The target is GTNG_0390, a UPF0435 protein from Geobacillus thermodenitrificans. Its binding site is mostly helical and rich in acidic residues, with some hydrophobic and basic side chains among them.

Target sequence: MDLSKRSAENVEYMIEQLKQKLKVMNFDALKPSHFSEEWYDELKDIYEMVMKRETFSPSEMQAIVEELGNLRKK

Starting antibody Fv: VH: EVQLVQSGAEVKKPGSSVKVSCKASGYTFRKYAISWVRQAPGQGLEWMGEILPRNGKTYYAQKFQGRVTITADESTSTAYMELSSLRSEDTAVYYCARIMETRFGGFDYWGQGTLVTVSS VL: NFMLTQPHSVSESPGKTVTISCTRSSGSIGDSYVQWYQQRPGSAPTTVIYRDSQRPSGVPDRFSGSIDSSSNSASLTISGLKTEDEADYYCQSYDLSVTNRVFGGGTKLTVL

All structures and outcomes here are computed, so any effect on binding is a prediction rather than a measurement. Antibody residues are marked VH or VL and numbered sequentially along each chain; residues without a chain label belong to the target. Each candidate is made from, and compared with, the best design so far.

VL D31 forms a salt bridge with target R53 but lies near the like-charged E60, while VL R51 pairs with target D45. How does a candidate with VL D31Q and VL R51H rank?

Result: It ranks about the same, and the starting design stays. The glutamine rests against R53 and hydrogen-bonds to it through its backbone, while the histidine hydrogen-bonds to D45. Less repulsion near E60 may offset the lost salt bridges.

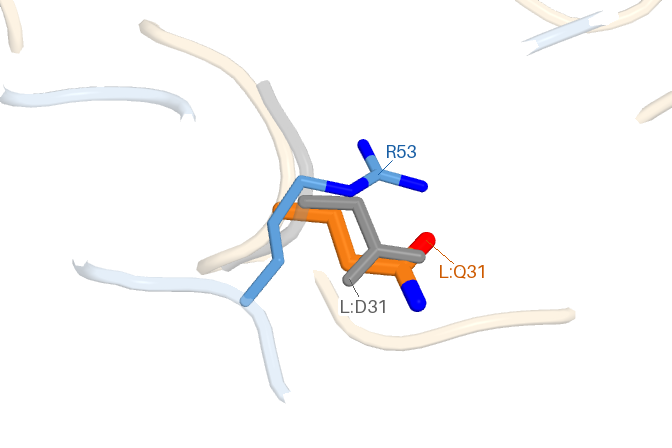
VL D31Q is shown beside target R53, with the old side chain gray, the new one orange and the target blue. Throughout, dashed lines are the polar contacts of just the one model drawn; the text counts only contacts that most of the models share.

In CDR-H3, VH E101 lies against target E42 and D45, acid beside acid. What happens when VH E101Y is combined with VL D31K, which reverses the charge next to R53 and E60?

Result: The candidate ranks higher and becomes the best design so far. The tyrosine lies along D41, E42 and D45, and the lysine forms a salt bridge with E60 and a hydrogen bond to the T55 backbone. Removing negative charge near target acids probably helps, though the two effects are not separated here.

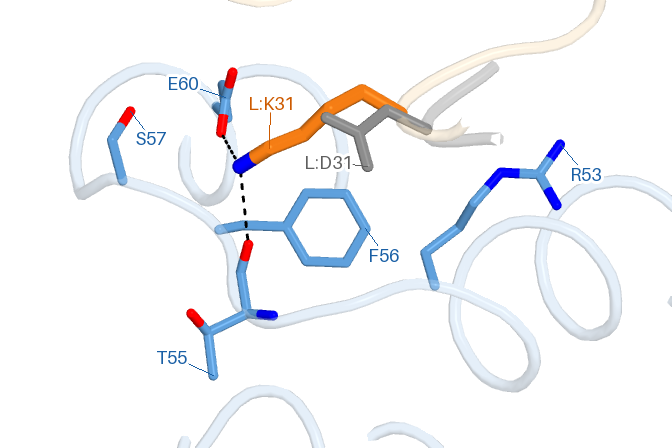
VL D31K is shown with target R53, T55, F56, S57 and E60.

In CDR-H1, VH R30 only grazes target E38 and W39, and VH K31 rests on W39. What do VH R30Y and VH K31R do?

Result: This pair ranks higher and is carried forward. Both new side chains contact W39, and the arginine adds a salt bridge with E42. An aromatic ring and a flat guanidinium group can each lie well against tryptophan, which may explain the gain.

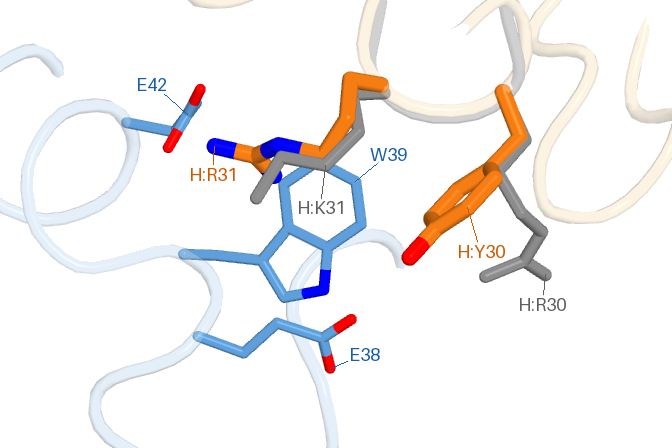
VH R30Y and VH K31R appear with target E38, W39 and E42.

VL K31 pairs with target E60 and bonds to the T55 backbone, but sits close to the positive R53. VL S32 hardly reaches target M49. Where do VL K31D and VL S32Q place the design?

Result: It ranks slightly higher, and both mutations are kept. The aspartate regains its salt bridge with R53, and the longer glutamine settles against M49. Either could supply the small gain. The return to aspartate also suggests that the lysine was not essential to the earlier improvement.

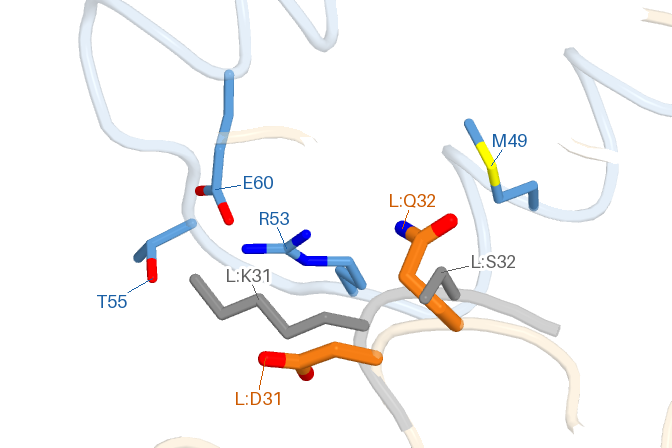
VL K31D and VL S32Q are shown with target M49, R53, T55 and E60.

VH Y101 lies along target D41, E42 and D45, while VL T99 in CDR-L3 has no lasting target contact. How do VH Y101K and VL T99R fare?

Result: The ranking is essentially unchanged, so neither is kept. The arginine reaches the S59 backbone, touches A63 and pairs with E66, but the lysine retains only the contact with D45. A gain in one loop may cancel a loss in the other.

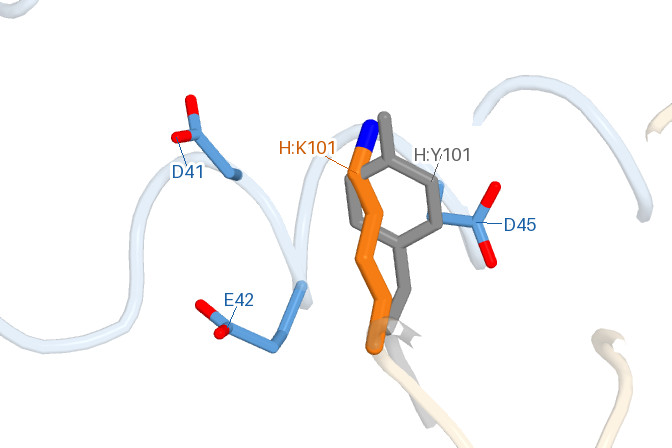
VH Y101K is shown with target D41, E42 and D45.

VH T102 nestles against target E42, I46 and E67, and VL L96 touches target E60 and I64. What follows from VH T102K with VL L96H?

Result: The candidate ranks far lower and is dropped. The lysine contacts E42 and D45 but loses I46 and E67, and the histidine loses I64. Neighboring VH Y101 leaves its acidic patch for W39 and N70. A long side chain may not fit where threonine sits, even with a complementary charge, although losing the leucine could also matter.

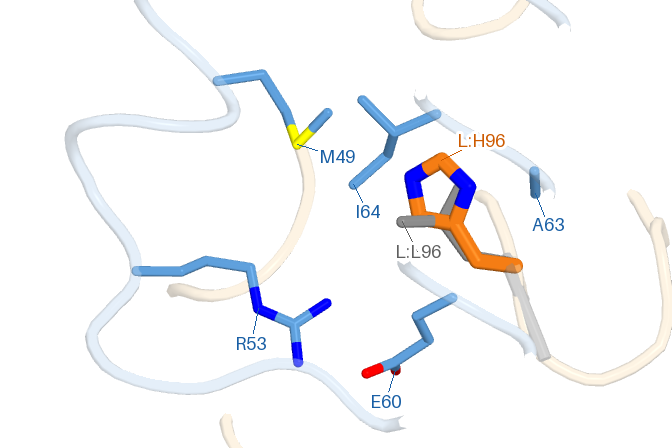
VL L96H appears among target M49, R53, E60, A63 and I64.

VH Y30 rests on target W39, and VH K57 in CDR-H2 hydrogen-bonds to target N70. Do VH Y30W and VH K57Y move the ranking?

Result: The candidate ranks about level, and the best design so far stands. The tryptophan keeps the W39 contact, while the tyrosine only brushes N70. Either aromatic ring seems acceptable at VH 30, and the lysine's hydrogen bond may contribute little.

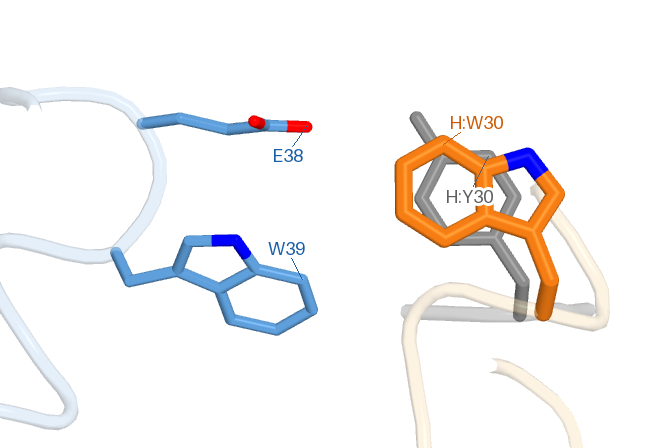
VH Y30W is shown beside target E38 and W39.

VH Y59 hydrogen-bonds to target E66 and N70, and VH T102 sits against target E42, I46 and E67. How does the design respond to VH Y59N and VH T102R?

Result: It ranks lower, and both mutations are discarded. The shorter asparagine makes no stable contact, and the arginine lies against D45 instead of the threonine's partners. VH L52 and VH R54 also lose contacts with N70. This again suggests that a long residue at VH 102 disturbs the fit, though the missing tyrosine may share the blame.

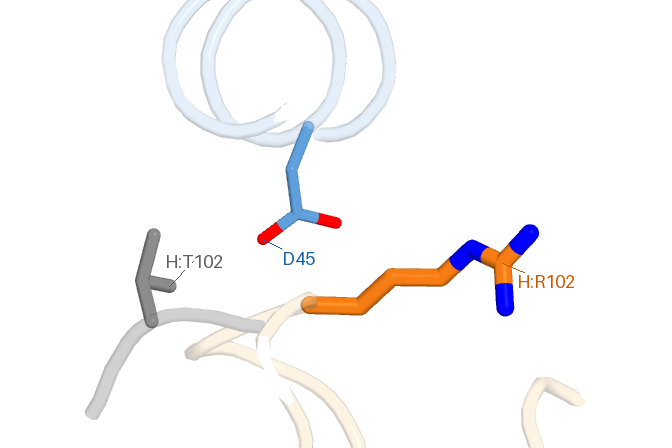
VH T102R is shown near target D45, with the old binder laid onto the new pose.

VH R31 touches target W39, pairs with E42 and bonds to the E38 backbone, whereas VH P53 makes no regular target contact. What is the effect of VH R31K and VH P53I?

Result: There is no real change in rank, and neither is adopted. The lysine stays on W39 and pairs with E38 instead of E42, while the isoleucine also stays off the target. Either positive residue appears able to find an acidic partner from VH 31.

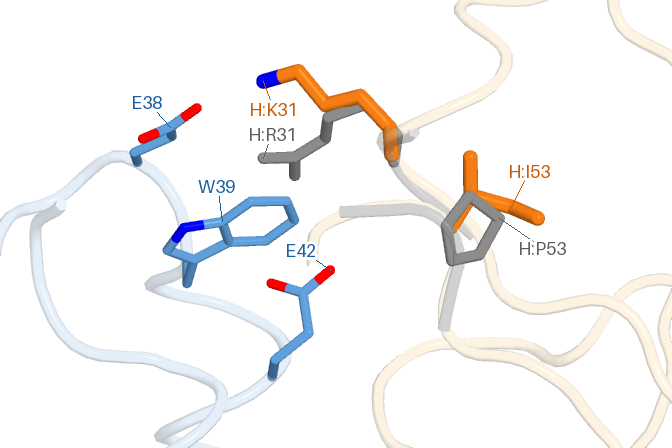
VH R31K and VH P53I appear with target E38, W39 and E42.

With VH R31 still engaging target E38, W39 and E42, and VH Y101 lying along target D41, E42 and D45, how do VH R31K and VH Y101K rank together?

Result: They rank slightly lower and are set aside. VH K31 keeps only W39, and VH K101 touches E42 and D45 but loses D41. Neither forms a salt bridge, so placing a positive charge near acids is apparently not enough to replace the broader side chains.

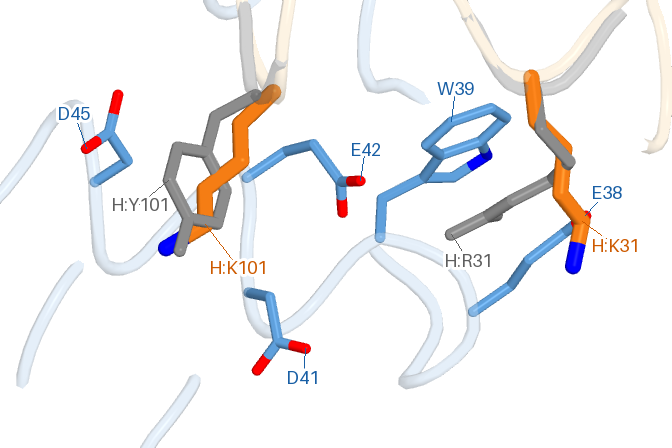
VH R31K and VH Y101K are shown with target E38, W39, D41, E42 and D45.

VH L52 leans on target N70, and VH F104 in CDR-H3 sits against target M49, I64 and E67. What comes of VH L52K with VH F104L?

Result: This candidate ranks lower and is not kept. The lysine still touches N70, but VH N55 and VH K57 lose their hydrogen bonds to it. The leucine at VH 104 retains E67 and loses M49 and I64. It is probably too small to span that hydrophobic patch, and the disturbance around N70 may add to the cost.

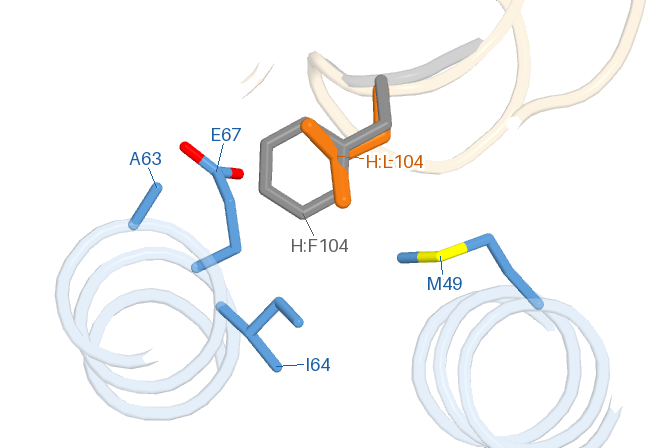
VH F104L is shown with target M49, A63, I64 and E67.

VH Y30 contacts target W39, and VH Y101 covers target D41, E42 and D45. What if VH Y30R and VH Y101E restore the starting residues?

Result: The reversion ranks lower, so both tyrosines stay. The arginine trades W39 for a salt bridge with E38, and the glutamate puts negative charge back beside D45. At least one tyrosine therefore seems to matter, plausibly through better packing or less repulsion.

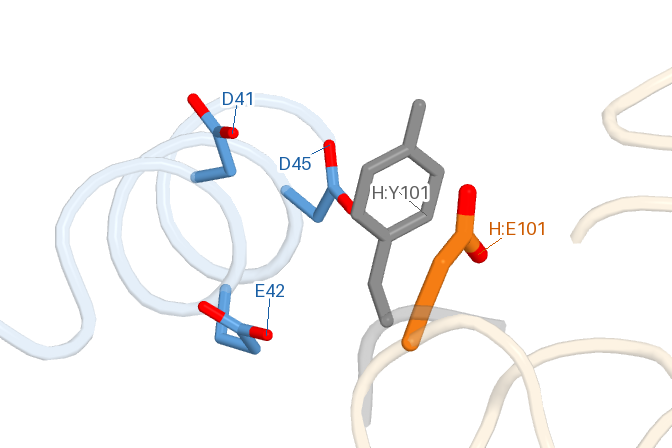
VH Y101E appears beside target D41, E42 and D45.

VH L52 still rests on target N70, and VH F104 on target M49, I64 and E67. How does a candidate with VH L52N and VH F104N compare?

Result: It ranks lower, leaving the best design so far in place. VH N52 scarcely reaches N70, and VH N104 keeps only M49. Small polar side chains likely cover these surfaces poorly. Because both positions again change together, their shares of the loss remain unknown.

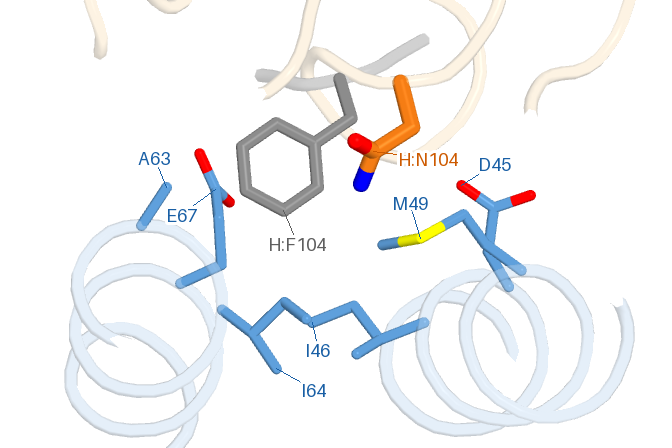
VH F104N is shown among target D45, I46, M49, A63, I64 and E67.

Neither VH G105 in CDR-H3 nor VL T99 in CDR-L3 consistently touches the target. What do VH G105S and VL T99R bring?

Result: The candidate ranks slightly higher, and both mutations are kept. The serine hydrogen-bonds to D45, while the arginine bonds to S59, touches A63 and forms a salt bridge with E66. The modest gain probably comes from adding polar contacts at unused positions while keeping the existing packing, though neither mutation is tested alone.

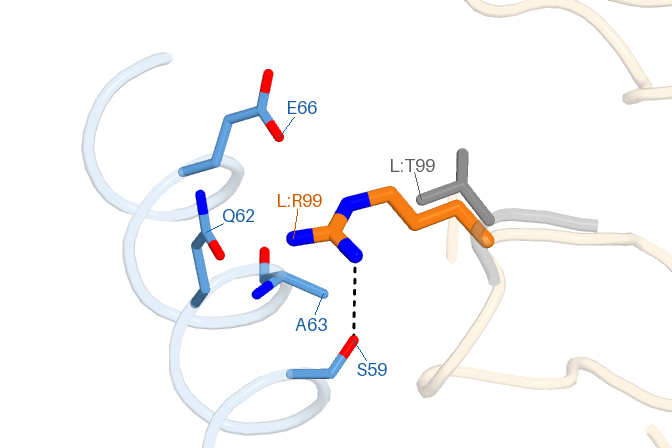
VL T99R is shown with target S59, Q62, A63 and E66.

This last candidate is the best overall. It ranks far higher than the start, and its interface is predicted with confidence. It carries VH R30Y, K31R, E101Y and G105S, together with VL S32Q and T99R.

Final design: VH: EVQLVQSGAEVKKPGSSVKVSCKASGYTFYRYAISWVRQAPGQGLEWMGEILPRNGKTYYAQKFQGRVTITADESTSTAYMELSSLRSEDTAVYYCARIMYTRFSGFDYWGQGTLVTVSS VL: NFMLTQPHSVSESPGKTVTISCTRSSGSIGDQYVQWYQQRPGSAPTTVIYRDSQRPSGVPDRFSGSIDSSSNSASLTISGLKTEDEADYYCQSYDLSVRNRVFGGGTKLTVL

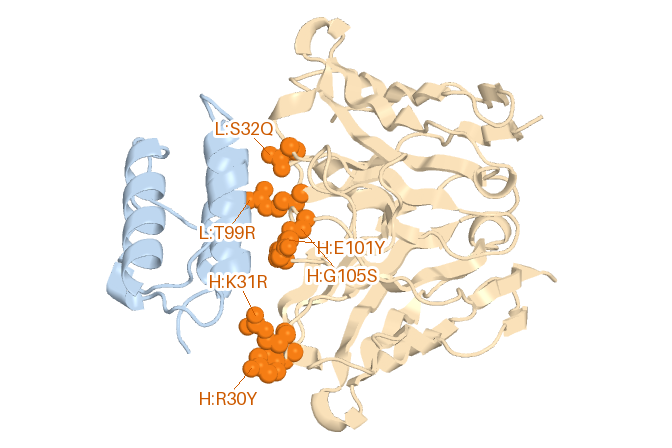
The whole final complex is shown with the target pale blue, the binder pale orange and the side chains that differ from the start as orange spheres.

For this target, the predictions favor a closely fitting center: a compact threonine at VH 102 against target I46, a phenylalanine at VH 104 across M49 and I64, and a leucine at VL 96 on the same hydrophobic patch. Beside it, they favor an aromatic ring at VH 30 for target W39 and a neutral tyrosine at VH 101 over D41, E42 and D45. Target N70 is met by VH L52 and by hydrogen-bonding neighbors such as VH Y59. Since the mutations come in pairs, these preferences for single positions are inferences.

Around that center, the favored designs match polar groups locally: a positive residue at VH 31 for target E38 or E42, arginines at VH 103 and VL 99 for the E66 and E67 region, a small hydrogen-bond donor at VH 105 for D45, and an aspartate at VL 31 for R53, with VL Q32 reaching M49. The predictions argue against an acid at VH 101, long basic side chains at VH 102, and replacements that give up the hydrophobic contacts with I46, M49 and I64.